Interface edits in a nanobody designed against the Devosia toxin CcdB

The starting design was a 120-residue nanobody (VHH) that sat against strands and adjoining loops of the toxin CcdB from Devosia, using all three complementarity-determining regions (CDRs) and part of its framework. Binding was never measured, and every structure and outcome described here was computed.

Target sequence: MARYDVRSSADGYLYVEVQADILDQLNTRVVIPLMSLDVAPVPAGRLNPIIRVADVPLSLVTQYLAAVRASTLGPVVGSVAHEQDRISLALDMLLKGY

Starting binder sequence: EVQLVESGGGLVQAGGSLRLSCAASGFTISDYNSYWYRQAPGKEREWVAAIIKNGITVYADSVKGRFTISRDNSKNTVYLQMNSLKPEDTAVYYCNVMRLVSRSYVEEYWGQGTQVTVSS

Predicted complex (target, then binder):
Amino acid sequence: MARYDVRSSADGYLYVEVQADILDQLNTRVVIPLMSLDVAPVPAGRLNPIIRVADVPLSLVTQYLAAVRASTLGPVVGSVAHEQDRISLALDMLLKGY
Amino acid sequence: EVQLVESGGGLVQAGGSLRLSCAASGFTISDYNSYWYRQAPGKEREWVAAIIKNGITVYADSVKGRFTISRDNSKNTVYLQMNSLKPEDTAVYYCNVMRLVSRSYVEEYWGQGTQVTVSS
């Protein structure tokens, strides 16, 4: 597993792994859901960047950050590492406010 | 009573096409994420394509642009359309579905597989 991997979850959403790679021995993963625009909360600036996966625009709902058991995640289906600066800014907004 | 059954495999020349089917019985396939995997002789099983419960489709890089996953809820069936087939696509293809039942319990089913052989 790698940070910024996109995985499906058995709950029916796609997730971005945001956990540092050095922690990959844990049986939990810190993830943020990617939600379609018709079900996501109204995007709030830097907190909720629009990220494209398989050419589909999805909202990174950073305020729904959660820890899940690694066993509930499906295969790695992509990566959004190319968006890492926007994802890092979203996490900073959530955790630091700046 | 619960079954996933793959069909549609066979022998095909390079450049050809096949359509695989994965028919579900005993449960409603649209409640699950659905996946195709494949396993070539002497290799580990690898993920090929997924259709998420919400309808989003994603593909492994090796098949992107050539393979299309789809779901027909009225027939309770998931399909894999395989175009521009290569000898490297030769494998047993497996259908897999999963859904979350509780915080830590995943309900998962696998089919028995269907052989695809692509001749050069």
């Amino acid at each position: 597993m790698a940070r910024y991997d996109v995985r499906s979850s058995a709950d029916g959403y796609l997730y971005v792994e945001v956990q540092a790679d050095i922690l990959d021995q844990l049986n939990t993963r810190v993830v943020i859901p990617l939600m379609s625009l018709d079900v996501a909360p109204v995007p709030a600036g830097r907190l909720n960047p629009i990220i494209r996966v398989a050419d589909v625009p999805l909202s990174l709902v950073t305020q729904y950050l959660a820890a899940v058991r690694a066993s509930t995640l499906g295969p790695v289906v992509g990566s959004v590492a190319h968006e890492q600066d926007r994802i890092s800014l979203a996490l900073d907004m959530l955790l630091k406010g700046y | 009573e619960v079954q996933l059954v793959e069909s549609g495999g066979g022998l095909v020349q390079a450049g050809g096409s096949l359509r695989l089917s994965c028919a579900a019985s005993g449960f409603t396939i649209s409640d699950y994420n659905s996946y195709w995997y494949r396993q070539a002789p002497g290799k580990e099983r690898e993920w090929v394509a997924a259709i998420i419960k919400n309808g989003i489709t994603v593909y492994a890089d090796s098949v992107k642009g050539r393979f299309t996953i789809s779901r027909d809820n009225s027939k309770n069936t998931v399909y894999l359309q395989m175009n521009s087939l290569k000898p490297e696509d030769t494998a047993v293809y497996y259908c897999n579905v999963m859904r979350l039942v509780s915080r830590s319990y995943v309900e998962e089913y696998w089919g028995q597989g269907t052989q695809v052989t692509v001749s050069s």

Residues were numbered sequentially along each chain, not by an antibody scheme. In the binder's CDR1, Asn33 hydrogen-bonded to the backbone of target Ser9, while Tyr35 hydrogen-bonded to target Ser8 and rested on Pro75. Framework residues Tyr37 and Trp47 also met that proline, and Trp47 reached target Val77. CDR2 supplied aliphatic side chains: Ile52 lay against target Gly12 and Leu14, Ile56 against target Leu14 and Leu58, and Val58 against target Val77. In CDR3, Met98, Leu100 and Val106 gathered around target Ala10. Leu100 shared a main-chain hydrogen bond with that alanine and touched target Asp11, and both Leu100 and Val106 contacted target Thr72.

Each variant was made from, and compared with, the best design up to that point, called the baseline. All edits refer to binder positions.

Carrying I52Y/V58L, the binder was predicted to attach much less firmly. It could not be placed reliably on the target, so no new contacts could be assigned. A rigid tyrosine ring may have been too bulky for the space Ile52 occupied beside target Gly12 and Leu14, although the two edits were not separated.

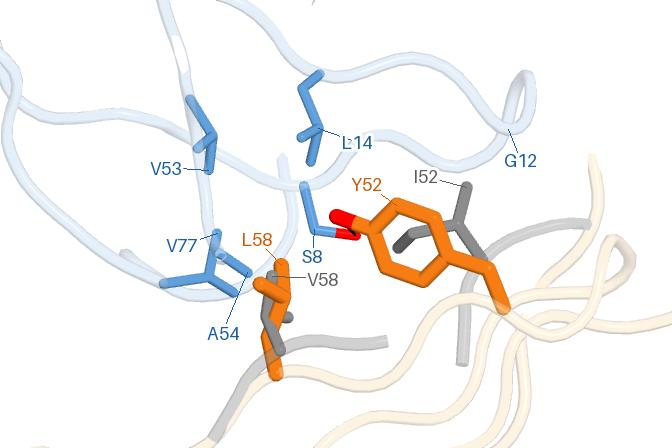
I52Y/V58L near target Gly12, Leu14 and Val77, with old side chains in gray, new ones in orange and target residues in blue. Only one of the repeated predictions is pictured each time, with dashes for its possible hydrogen bonds; a bond that most other predictions lack is treated as absent in the text.

Modelled binding by the N33L/I52M variant trailed that of the baseline. Leu33 rested on target Gly12, but its hydrocarbon side chain could not reproduce the hydrogen bond from Asn33 to target Ser9. Met52 kept contact with target Leu14 and exchanged Gly12 for Ser8. The missing hydrogen bond was a plausible cause of the decline.

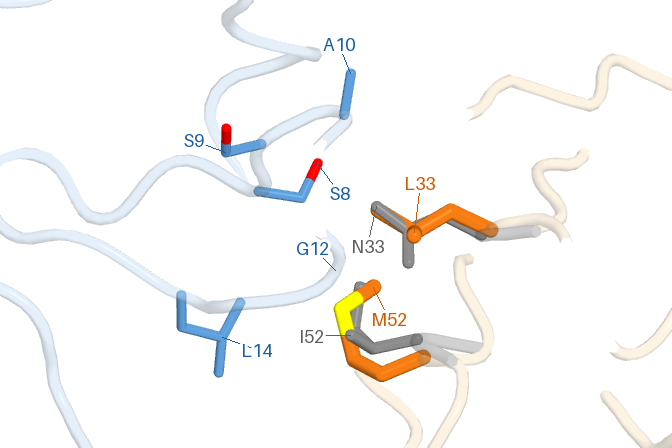
N33L/I52M beside target Ser8, Ser9, Gly12 and Leu14.

Variant Y35D/R99Y/L100I was predicted to be strongly affinity-lowering, and its position on the target was uncertain. Aspartate lacks the ring and reach with which Tyr35 had spanned target Ser8 and Pro75. Branching close to the backbone at Ile100 might also have disturbed the main-chain bond to target Ala10, a residue that Arg99 had only grazed.

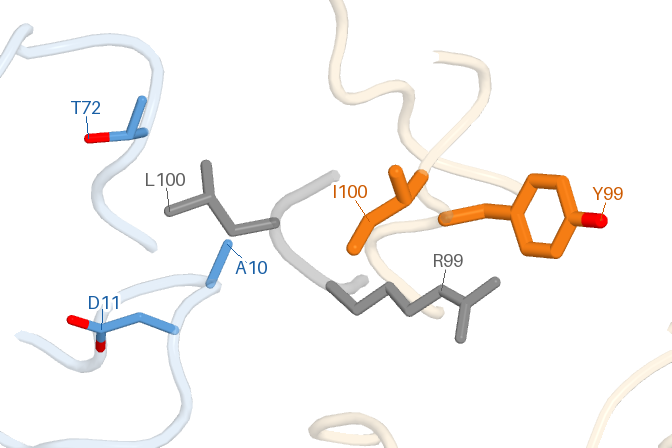
L100I and R99Y laid onto the baseline pose, near target Ala10, Asp11 and Thr72.

The computed effect of V58Y/Y59D/L100I on affinity was highly detrimental. No dependable complex emerged. The edits put a large ring where the compact Val58 had met target Val77, and a negative charge where Tyr59 had brushed it. Either could have suited this nonpolar patch poorly, and L100I could also have contributed.

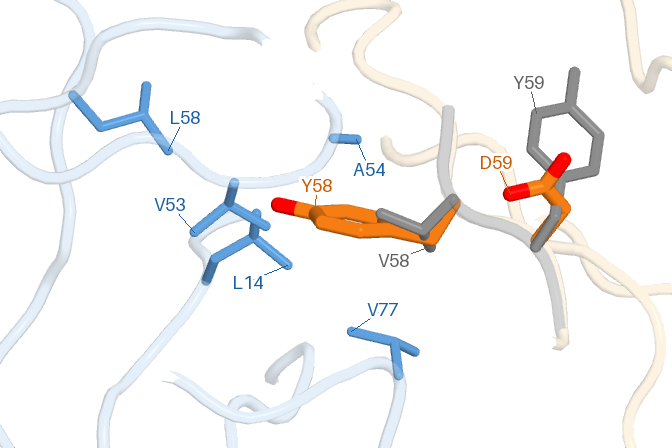
V58Y and Y59D laid onto the baseline pose, near target Leu14, Ala54 and Val77.

When I56H/Y59A/R99P was introduced, the modelled complex was much weaker, with no well-defined arrangement. A polar histidine was probably a poor substitute for Ile56 against target Leu14 and Leu58. Tyr59 and Arg99 had made only marginal contact, but proline could have reshaped the CDR3 backbone next to Leu100.

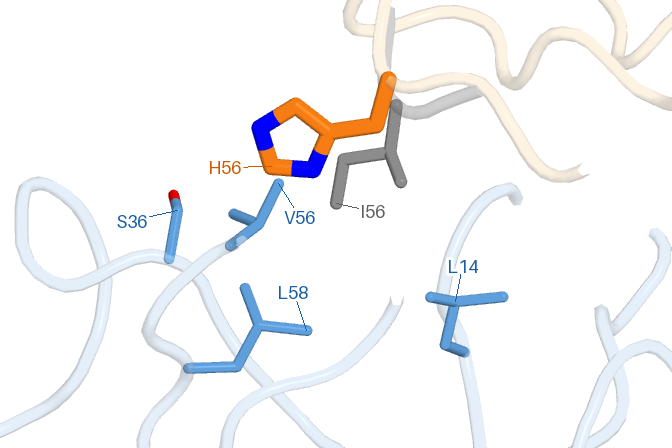
I56H superimposed on the baseline pose, with target Leu14, Val56 and Leu58.

Carrying I56V/V58K/R103S, the binder was expected to hold the target far less firmly. Its placement was unreliable, leaving only chemical inference. Lysine brought a charge to the position facing target Val77, while valine shortened the side chain that had reached target Leu14 and Leu58. Arg103 had scarcely met target Thr72.

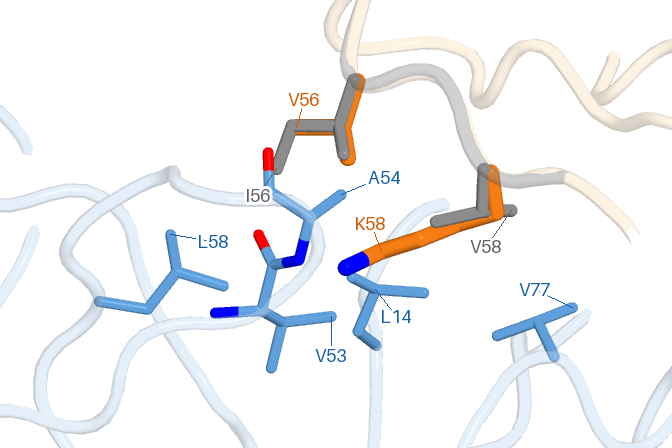
V58K and I56V superimposed on the baseline pose, with target Leu14, Leu58 and Val77.

Predicted binding by the M98D/S104G variant surpassed that of the baseline. Asp98 lay against target Ala10 as methionine had, and Gly104 gave up the serine's faint contacts with target Arg69 and Thr72. Elsewhere, binder Ile56 gained target Val56, while Leu100 and Val106 lost target Thr72. These contacts did not clearly explain the gain, though a flexible glycine may have let CDR3 settle differently. Both edits were carried forward.

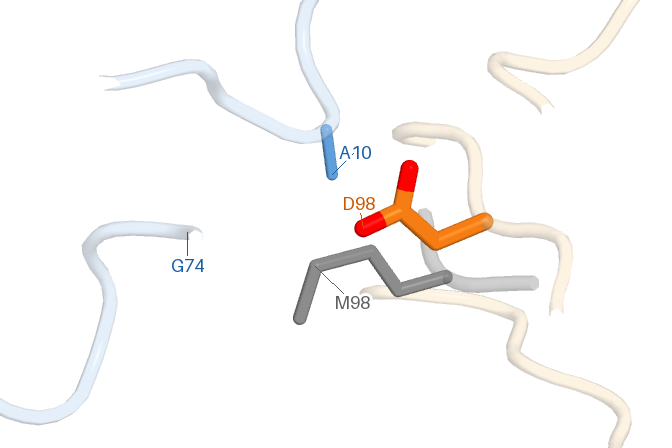
M98D beside target Ala10 and Gly74.

Variant N33S/R99V was computed to lower affinity sharply relative to the new baseline. The shorter Ser33 lost the hydrogen bond to target Ser9 and only skimmed Gly12, and Val99 made no stable contact. Binder Ile52, Ile56 and Asp98 also lost their packing against target Gly12, Leu14 and Ala10, respectively. Together with the N33L result, this suggested that Asn33 helped seat the binder.

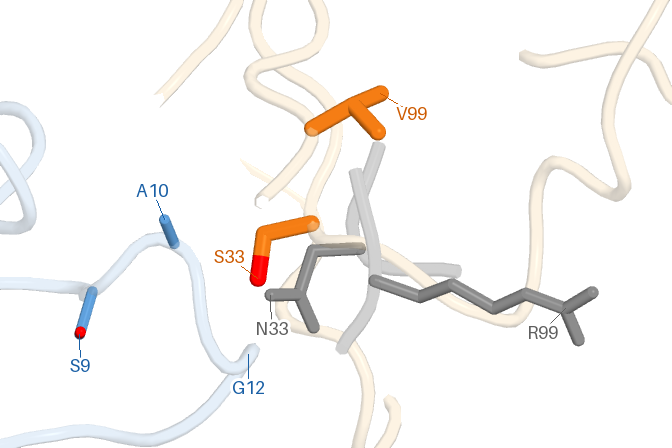
N33S/R99V beside target Ser9, Ala10 and Gly12.

The expected effect of K53R/T57P/V106I on affinity was severely detrimental. Arg53 replaced the lysine's packing against target Gly12 with a hydrogen bond to the backbone of target Asp11, and binder Ile52 also lost Gly12. Pro57 still grazed target Ala54, and Ile106 still met target Ala10. Such modest shifts hardly accounted for the loss, but proline may have strained the CDR2 backbone.

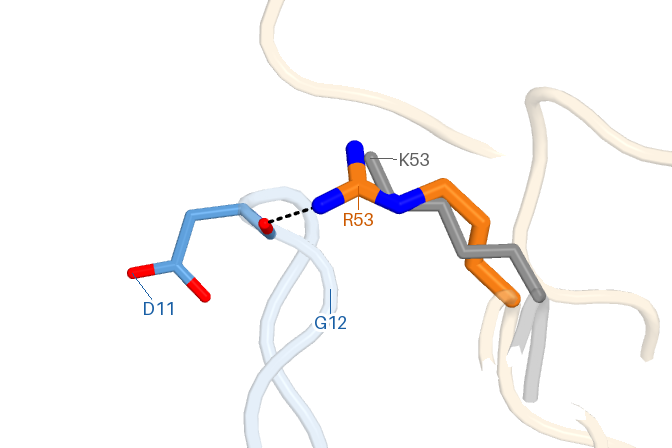
K53R beside target Asp11 and Gly12.

When N54R/D98Q was introduced, the predicted complex was far weaker. Arg54 lay against target Tyr13, whereas Asn54 had only brushed Gly12. However, Gln98 left target Ala10 for a glancing contact with Gly74, and binder Ile56 lost target Val56. The new contact apparently did not offset these losses or the shift toward positive charge.

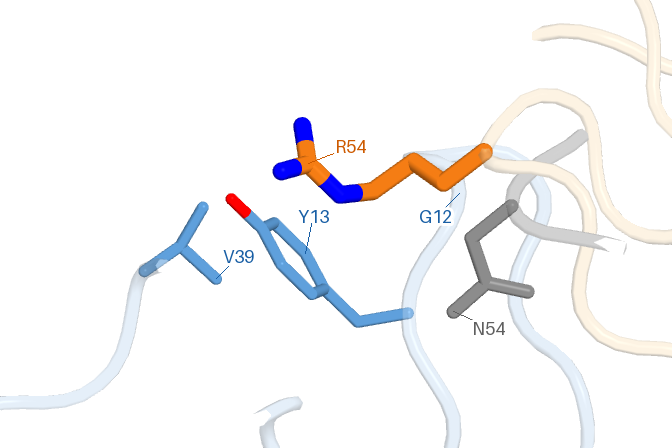
N54R beside target Gly12, Tyr13 and Val39.

Carrying K53H/T57P, the binder was modelled as attaching much less firmly, without a trustworthy orientation. Histidine may not have matched the long lysine side chain against target Gly12. T57P had now appeared in two poor variants, but both also replaced Lys53, so the two positions could not be disentangled.

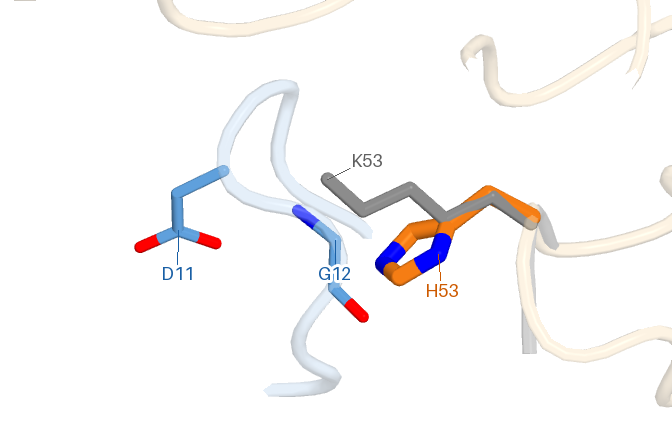
K53H laid onto the baseline pose, near target Asp11 and Gly12.

Computed binding by the Y35F/I52T variant fell far behind that of the baseline, and its contacts could not be determined. Phenylalanine retained a ring but lacked the hydroxyl needed to bond with target Ser8. Threonine offered less nonpolar surface than Ile52 had presented to target Gly12 and Leu14. Either change could have been responsible.

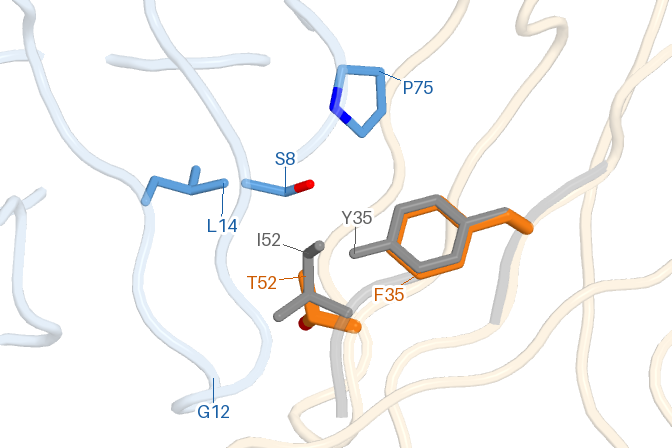
Y35F/I52T laid onto the baseline pose, near target Ser8, Gly12, Leu14 and Pro75.

Variant N54S/V58L/V106I was predicted to be affinity-enhancing. Binder Leu58, one carbon larger than valine, kept target Val77 and also reached Leu14. Ser54 made no lasting contact, Ile106 stayed on target Ala10, and Ile52 lost target Gly12. Fuller coverage of the hydrophobic strand surface was the likeliest explanation, though not an isolated one. The result also pointed to I52Y as the liability in the first variant. All three edits entered the baseline.

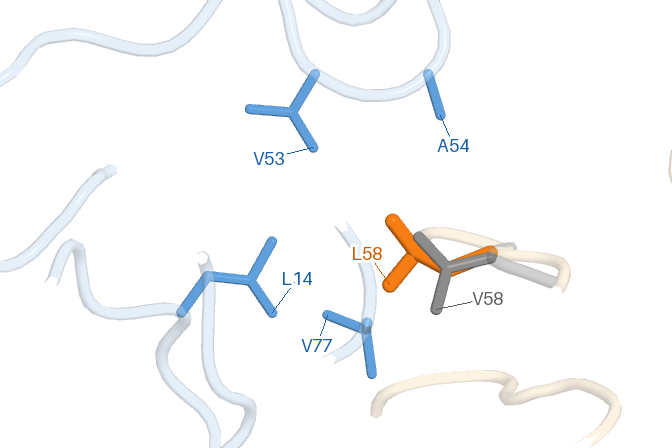
V58L among target Leu14, Val53, Ala54 and Val77.

The modelled effect of Y35D/I52F/L100F on affinity was strongly detrimental. No reliable binding geometry was obtained. The tyrosine bridging target Ser8 and Pro75 was again removed, and bulky rings replaced the aliphatic side chains facing target Leu14 and the Ala10 and Asp11 loop. Lost hydrogen bonding and crowding were both possible causes.

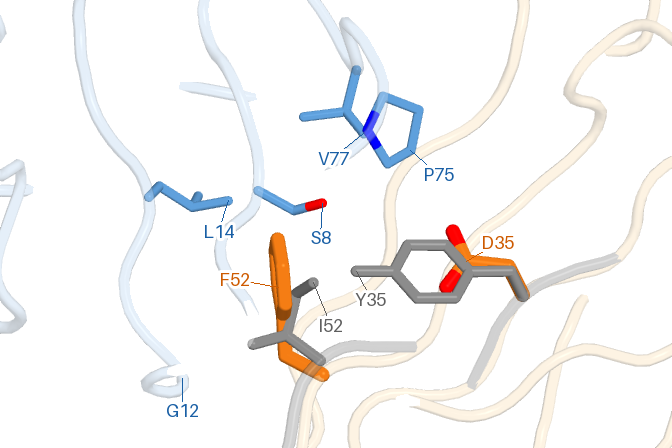
I52F and Y35D superimposed on the baseline pose, with target Ser8, Leu14 and Pro75.

When I52Y/I106Y was introduced, the complex was expected to be much weaker, and the binder could not be positioned with confidence. The isoleucines had rested on target Leu14 and Ala10, respectively. Every variant with an aromatic residue at binder position 52 had fared badly, consistent with limited room there, although each carried other edits.

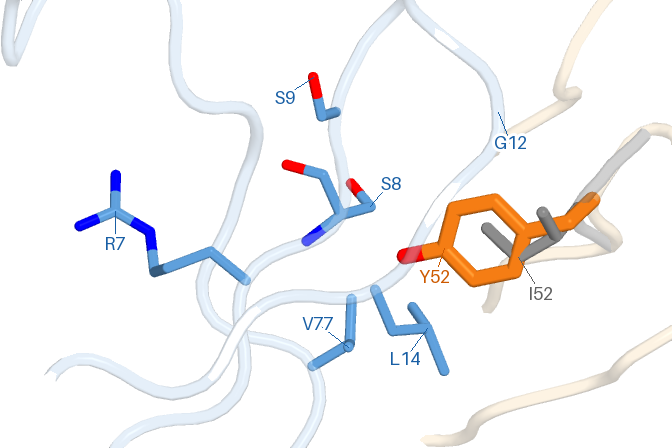
I52Y superimposed on the baseline pose, with target Ser8, Gly12 and Leu14.

Carrying I52M/L100M, the binder was predicted to attach more firmly. Whereas Ile52 had met only target Leu14, Met52 also reached Ser8 and Gly12, perhaps because a flexible, unbranched chain could follow that surface. Met100 preserved the main-chain bond to target Ala10 and the packing against Ala10 and Asp11. Both edits were kept. The earlier decline with N33L/I52M therefore more probably reflected the loss of Asn33, although the backgrounds differed.

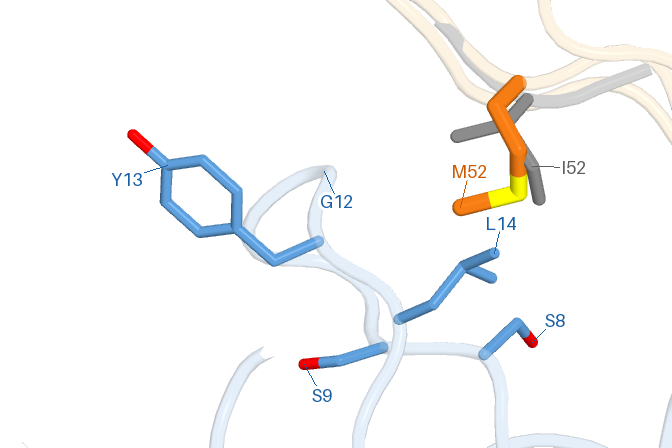
I52M beside target Ser8, Gly12 and Leu14.

This last variant was the best overall, differing from the start by I52M/N54S/V58L/M98D/L100M/S104G/V106I. Its predicted binding was far better than that of the starting design, and its interface was modelled with confidence.

Final binder sequence: EVQLVESGGGLVQAGGSLRLSCAASGFTISDYNSYWYRQAPGKEREWVAAIMKSGITLYADSVKGRFTISRDNSKNTVYLQMNSLKPEDTAVYYCNVDRMVSRGYIEEYWGQGTQVTVSS

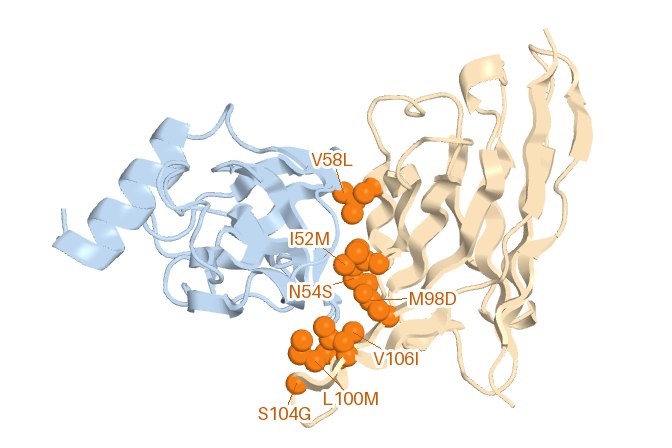
The whole final complex, with the target in pale blue, the binder in pale orange and side chains that differ from the start as orange spheres.

Overall, the predictions favored a binder that preserved its hydrogen bonds to one short target segment: Tyr35 to target Ser8, Asn33 to the backbone of target Ser9, and the main chain at position 100 to target Ala10. Beside these, they favored the rings of Tyr35 and Trp47 over target Pro75, and nonpolar, nonaromatic side chains at binder positions 52, 56 and 58. Methionine, isoleucine and leucine, respectively, together covered target Leu14, Val56, Leu58 and Val77. Around target Ala10, the preferred CDR3 combined Asp98, Met100 and Ile106. Because edits were always made in groups, the features to avoid remained inferences: replacement of Asn33, Tyr35 or Lys53, rings or polar groups at positions 52, 56 and 58, isoleucine or phenylalanine at position 100, and proline at position 57 or 99.